Target, a type II toxin-antitoxin system RelE/ParE family toxin from Fastidiosibacteraceae: MRNYKIKKFASESKHISDADLKETLNYFASLDDLGKQRYSLGGSLYKLKVATDNKGKSGSSRTIIVFSDGVVCYWVHCFKKNEKENFTKRELVDFKKLSSILLSLSDSDVQTLIADKKLFEVI

Starting nanobody: QVQLVESGGGLVQVGGSLRLSCVVSGSISDIYIIGWYRQAPGKRREMVADIDQDGDTNYAGSVKGRFTISRDNAKKTSYLQMNNVKPEDTGVYYCRLTGPKAYWGQGTQVTVSS

The site is mostly helical. Target Tyr27, Leu34 and Tyr39 offer packing surfaces, Glu23 and Asp32 are acidic, and Arg38 and Lys49 are basic. Numbering is sequential along each chain, not an antibody scheme. All structures and binding effects here are computed rather than measured. Each round modifies the baseline, the best design so far.

## Round 1: D50N, D52A, D54F

These swaps remove CDR2's salt bridges from Asp50 to target Arg38 and from Asp52 and Asp54 to target Lys49. Predicted affinity is far lower. No reliable pose emerges, probably because too much charge pairing disappears at once.

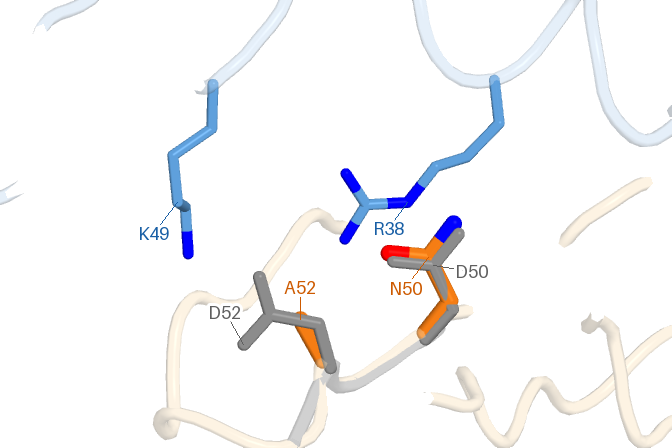
D50N and D52A overlaid on the earlier pose, with old side chains gray, new ones orange, and target Arg38 and Lys49 blue. Here and below, any dashes link polar atoms that lie close in one sampled model; a bond that most other predictions lack is treated as absent in the text.

## Round 2: I31R, I33L

In CDR1, Ile31 rests against target Tyr27, and Ile33 against target Arg38 and Tyr39. The pair comes out ahead in the prediction and joins the baseline. Arg31 keeps the Tyr27 contact, Leu33 keeps only Arg38, and binder Asn58 now meets Arg38 too. The fit around that arginine may improve, though neither swap is tested alone.

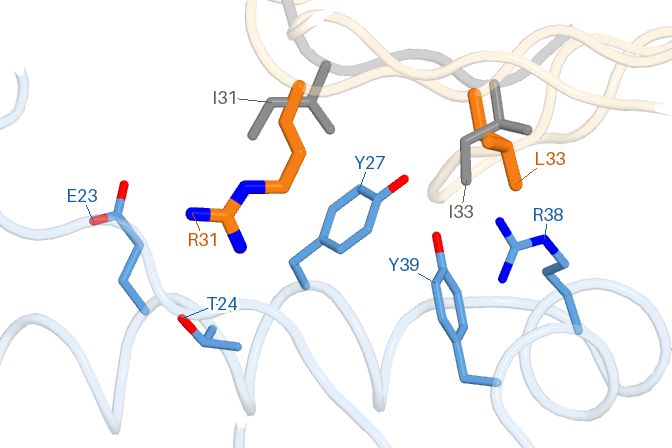
I31R and I33L beside target Tyr27, Arg38 and Tyr39.

## Round 3: T98S, G99L

CDR3's Thr98 and Gly99 graze target Tyr27 and Leu31, with Thr98 also near target Gly35. The result is a large predicted loss. Ser98 hydrogen-bonds to target Asp32, but framework Tyr37 and Trp104 leave target Leu34. Leucine's bulk may disturb how the loop sits.

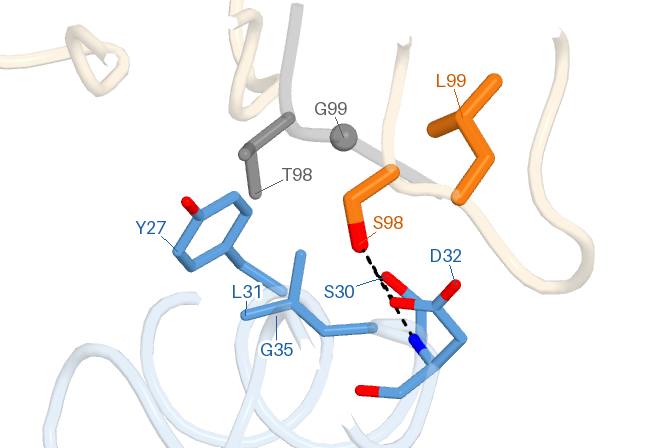
T98S and G99L near target Leu31 and Asp32.

## Round 4: R31M, P100N, A102G

Binder Arg31 and Pro100 lie against target Tyr27, Pro100 also meets target Ser30, and Ala102 brushes target Asp32. This variant is much less likely to bind, by the model. Its placement is uncertain, perhaps because losing proline and adding glycine loosens CDR3.

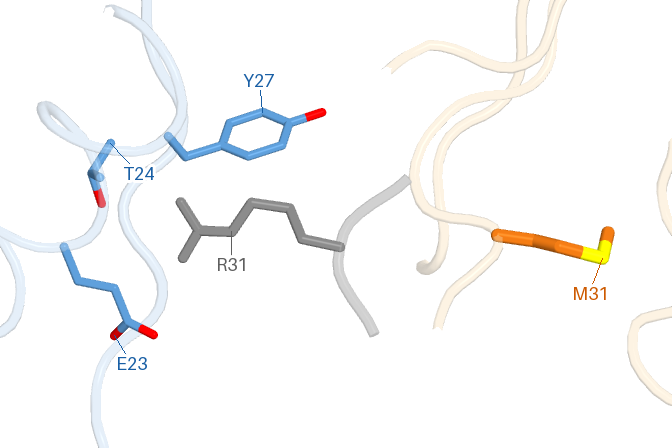
R31M overlaid on the earlier pose, near target Glu23 and Tyr27.

## Round 5: Q53Y, P100N

Binder Gln53 has no consistent partner, while Pro100 contacts target Tyr27 and Ser30. The design comes out far behind in the prediction. In a shifted pose, Tyr53 reaches Tyr27, but Asn100 only skims Ser30. Lost proline packing may outweigh the new aromatic contact.

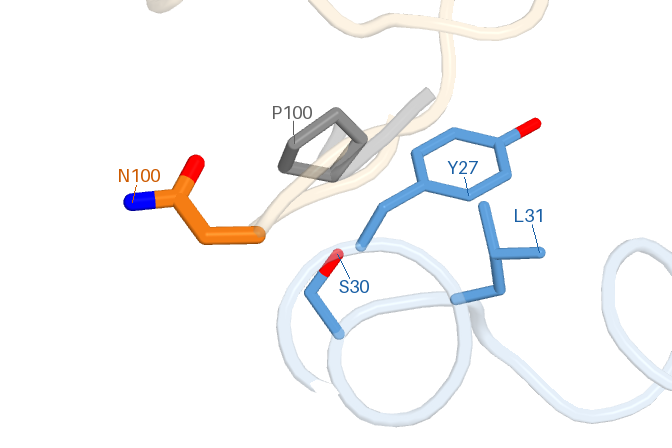
P100N beside target Tyr27, Ser30 and Leu31.

## Round 6: D54G, R96L

Binder Asp54 pairs with target Lys49, and Arg96 bridges to target Asp32 while leaning on target Leu34. Predicted affinity is much lower. The model finds no dependable pose, plausibly because both salt bridges are gone.

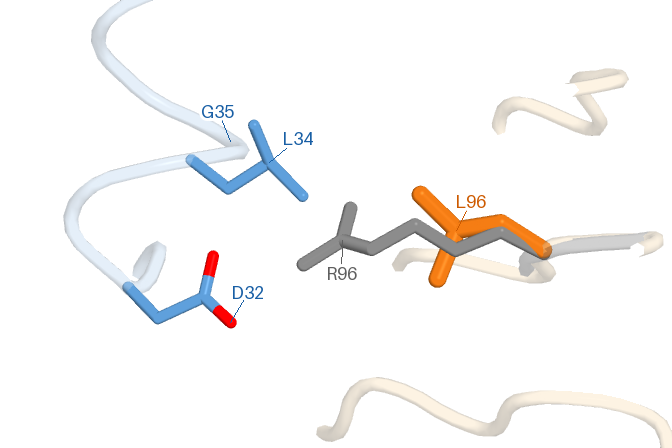
R96L overlaid on the earlier pose, near target Asp32 and Leu34.

## Round 7: Y32L, P100S

Binder Tyr32 lightly touches target Tyr27, and Pro100 sits against target Tyr27 and Ser30. A large predicted loss follows, with no clear docking. Serine may leave CDR3 too flexible, although Y32L could contribute.

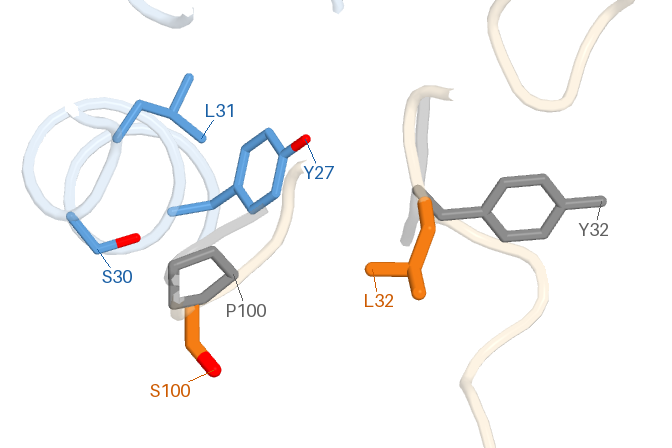
P100S and Y32L near target Tyr27 and Ser30.

## Round 8: G99L, A102G

Binder Gly99 skims target Tyr27 and Leu31, and Ala102 skims target Asp32. Binding is far less likely, by the model. Leu99 finds no steady partner, Gly102 stays near Asp32, and binder Pro100 gains Leu31. These contacts do not explain the loss.

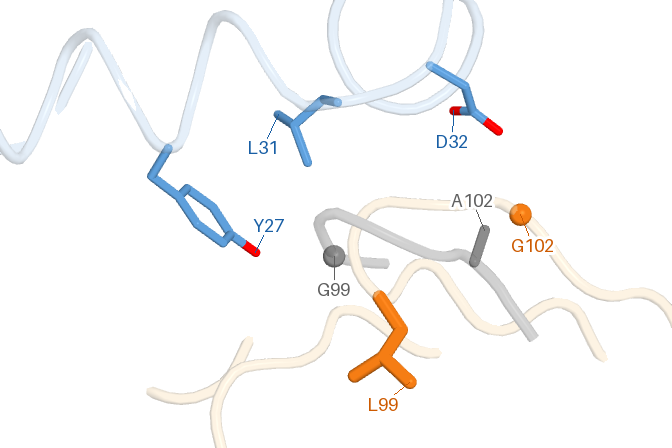
A102G and G99L near target Tyr27, Leu31 and Asp32.

## Round 9: Q53Y, N58K, A102G

Binder Gln53 lacks a stable contact, Asn58 rests on target Arg38, and Ala102 grazes target Asp32. The trio comes out far behind in the prediction. Tyr53 meets target Tyr27 and Lys58 hydrogen-bonds to Arg38's backbone, but the pose moves and salt bridges to target Lys49 and Arg62 break. Added positive charge may suit this basic patch poorly.

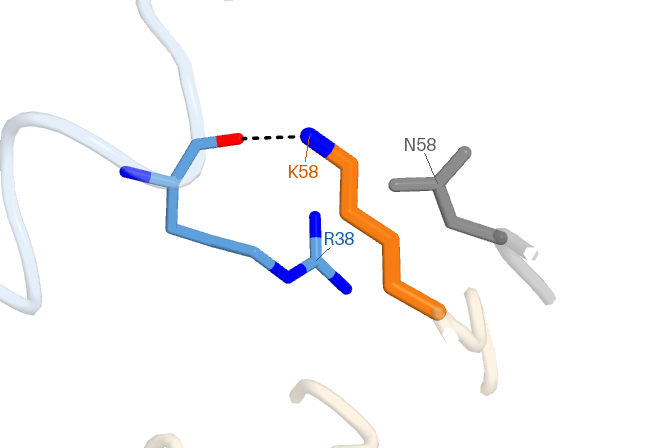
N58K beside target Arg38.

## Round 10: L33N, R96K, G99T

Binder Leu33 contacts target Arg38, Arg96 holds target Asp32 and Leu34, and Gly99 brushes target Tyr27 and Leu31. Predicted affinity is far lower, and the pose is unresolved. Lysine keeps the charge but may miss arginine's geometry, though either accompanying swap could be responsible.

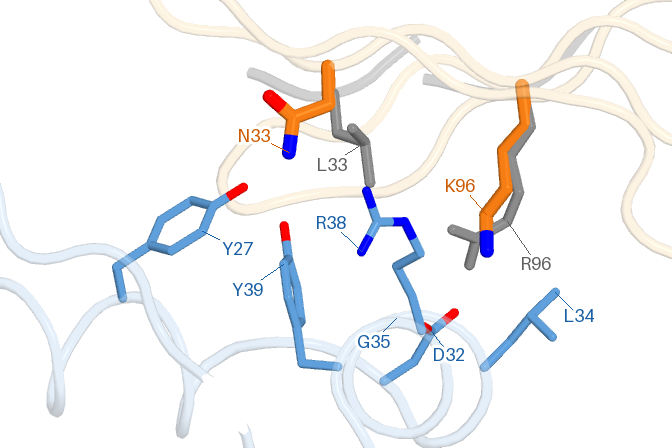
R96K and L33N overlaid on the earlier pose, near target Asp32, Leu34 and Arg38.

## Round 11: D54Y, R96L

Binder Asp54 and Arg96 form salt bridges with target Lys49 and Asp32, respectively. Replacing them brings a large predicted loss. In a shifted pose, Tyr54 lies against target Ala51 and Leu96 against target Leu34. New CDR3 backbone hydrogen bonds to Asp32 apparently cannot make up for the missing charge pairs.

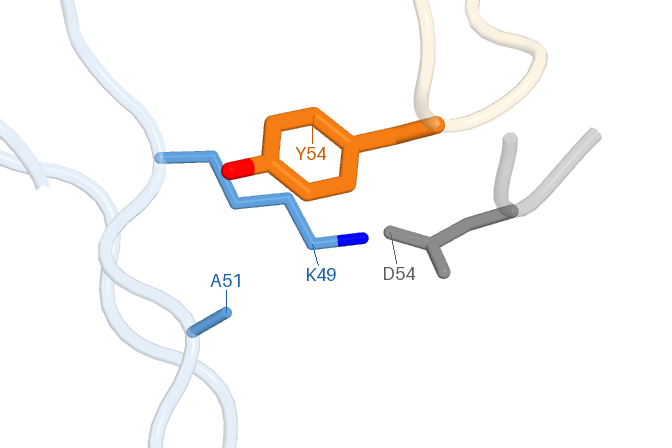
D54Y beside target Lys49 and Ala51.

## Round 12: R31I, P100S

Binder Arg31 and Pro100 share target Tyr27, and Pro100 also touches target Ser30. The variant is much less likely to bind, by the model, and cannot be placed reliably. Since the starting design docks with Ile31, the lost proline is the likelier cause.

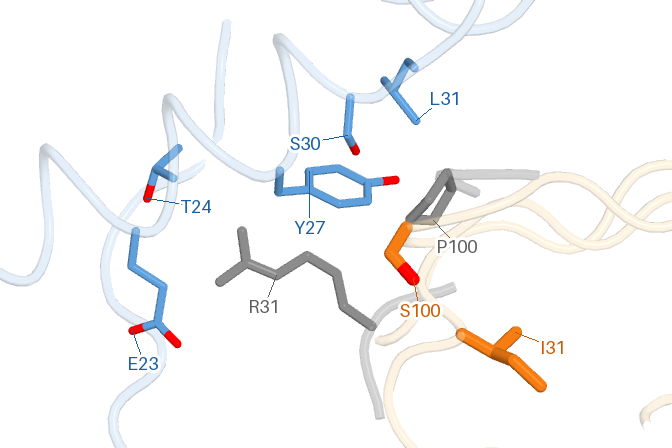
P100S and R31I near target Tyr27 and Ser30.

## Round 13: D50P, R96Y, G99D

Binder Asp50 pairs with target Arg38 and Arg96 with target Asp32, while Gly99 grazes target Tyr27 and Leu31. The predicted loss is large, with no trustworthy pose. Removing both charges probably hurts, and proline may distort the strand.

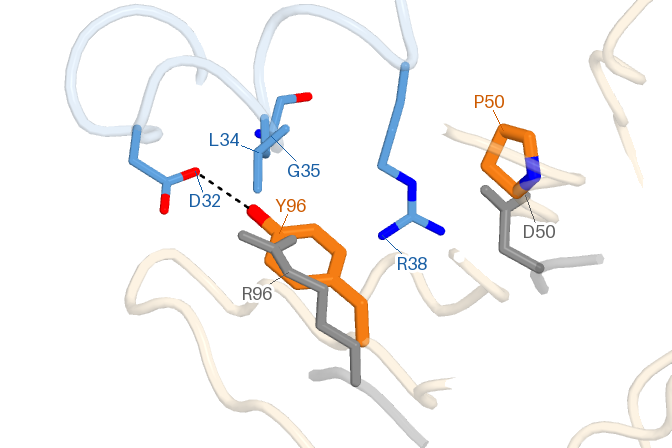
R96Y and D50P overlaid on the earlier pose, near target Asp32 and Arg38.

## Round 14: R31T, L33D, N58D

Binder Arg31 leans on target Tyr27, and Leu33 and Asn58 on target Arg38. This set comes out far behind in the prediction. No pose is well defined, suggesting that extra acids near Arg38 do not compensate for lost packing.

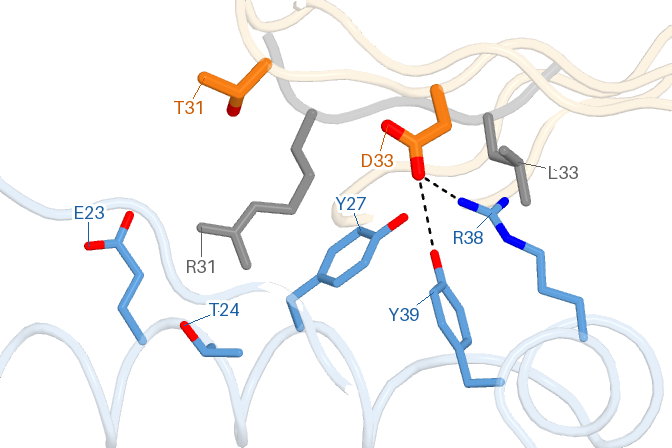
L33D and R31T near target Tyr27 and Arg38.

## Round 15: R31K, N58K, P100I

Binder Arg31 touches target Tyr27, Asn58 target Arg38, and Pro100 target Tyr27 and Ser30. Predicted affinity is much lower. Lys31 adds a salt bridge to target Glu23 and Lys58 hydrogen-bonds to Arg38's backbone, but Ile100 merely brushes Ser30 and the framework leaves target Leu34. The lost packing seems to outweigh the polar gains.

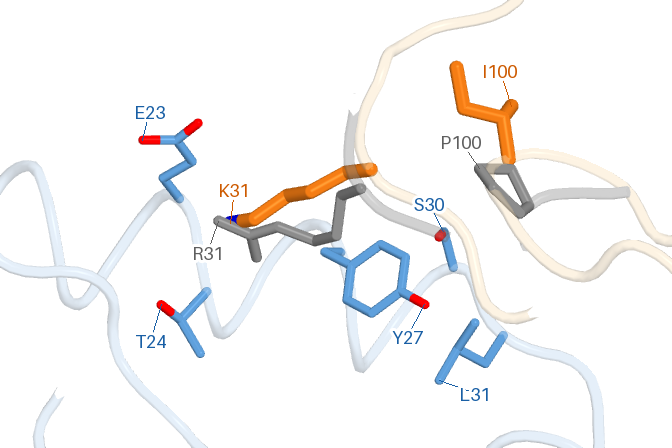
R31K and P100I near target Glu23, Tyr27 and Ser30.

## Round 16: R31D, Y32E, D50N

Binder Arg31 and, faintly, Tyr32 contact target Tyr27, while Asp50 bridges to target Arg38. By the model, binding is far less likely, and no settled pose appears. An acidic CDR1 may repel target Glu23, and Asn50 cannot form a salt bridge.

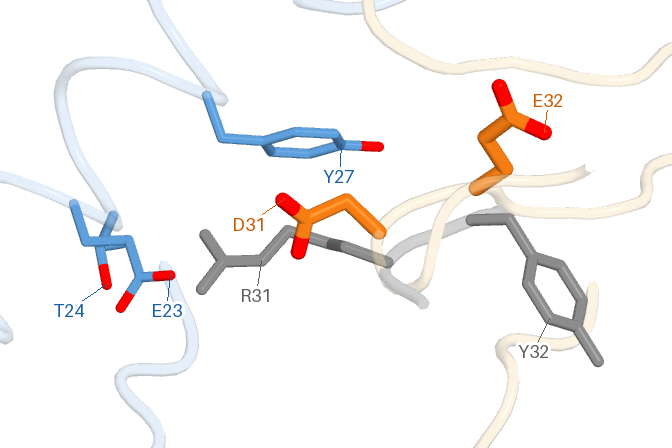
R31D and Y32E overlaid on the earlier pose, near target Glu23 and Tyr27.

## Round 17: Q53Y, D54L, T98S

Binder Gln53 has no regular partner, Asp54 pairs with target Lys49, and Thr98 skims target Tyr27, Leu31 and Gly35. The swaps give a predicted gain and enter the baseline.

The pose shifts. Tyr53 takes over Tyr27 from binder Arg31, Leu54 lies against target Lys49 and Ala51, and Ser98 hydrogen-bonds to target Asp32's side chain and backbone. Binder Asp52 and Asp56 leave Lys49 and hydrogen-bond to target Tyr39 and Arg38, respectively. Q53Y and T98S also occur in losing variants, so the benefit probably depends on the combination, or on sparing Gly99 and Pro100.

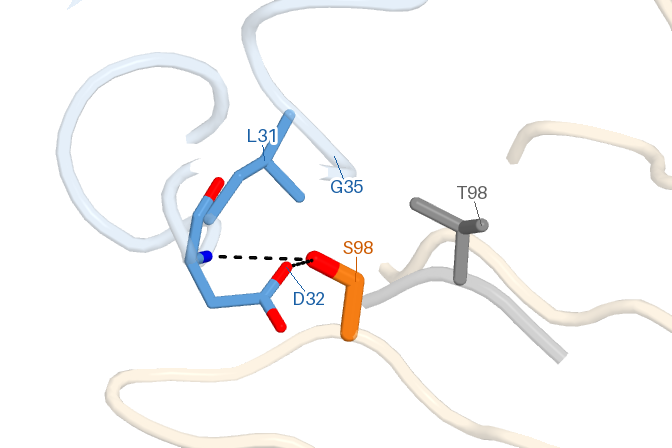
T98S beside target Leu31, Asp32 and Gly35.

## The resulting design

The best design carries I31R, I33L, Q53Y, D54L and T98S. Its interface is modelled with confidence, and its predicted affinity is far higher than the starting nanobody's.

Final sequence: QVQLVESGGGLVQVGGSLRLSCVVSGSISDRYLIGWYRQAPGKRREMVADIDYLGDTNYAGSVKGRFTISRDNAKKTSYLQMNNVKPEDTGVYYCRLSGPKAYWGQGTQVTVSS

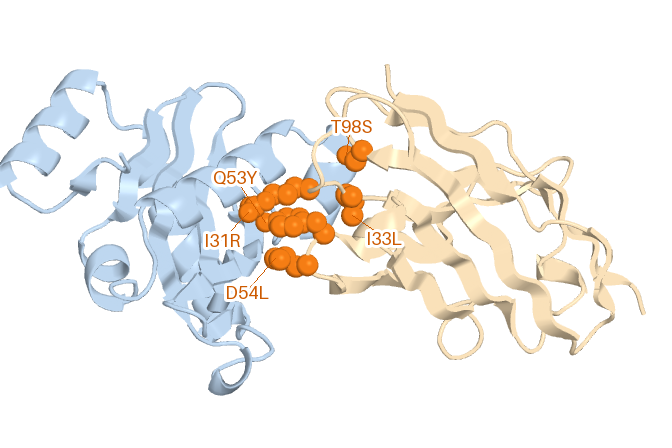
The final complex, with the target pale blue, the binder pale orange and changed side chains as orange spheres.

## What this target wants

The predictions favor two charged anchors on the binder: Asp50 against target Arg38, and Arg96 against target Asp32 and Leu34. Binder Leu33 and Asp56 support the first with packing and negative charge. Small residues, Ser98 and Gly99, support the second with hydrogen bonds to Asp32.

Around these, the favored binder has an aromatic at 53 for target Tyr27, an aliphatic side chain at 54 for target Lys49 and Ala51, a hydrogen-bonding Asp52 for target Tyr39, and the long Arg31 beside target Glu23. Salt bridges to Lys49 appear replaceable.

Because swaps always come in groups, single-position lessons remain inferences. The predictions argue against replacing binder Asp50 or Arg96, enlarging Gly99, removing Pro100, or trading established packing for extra charge.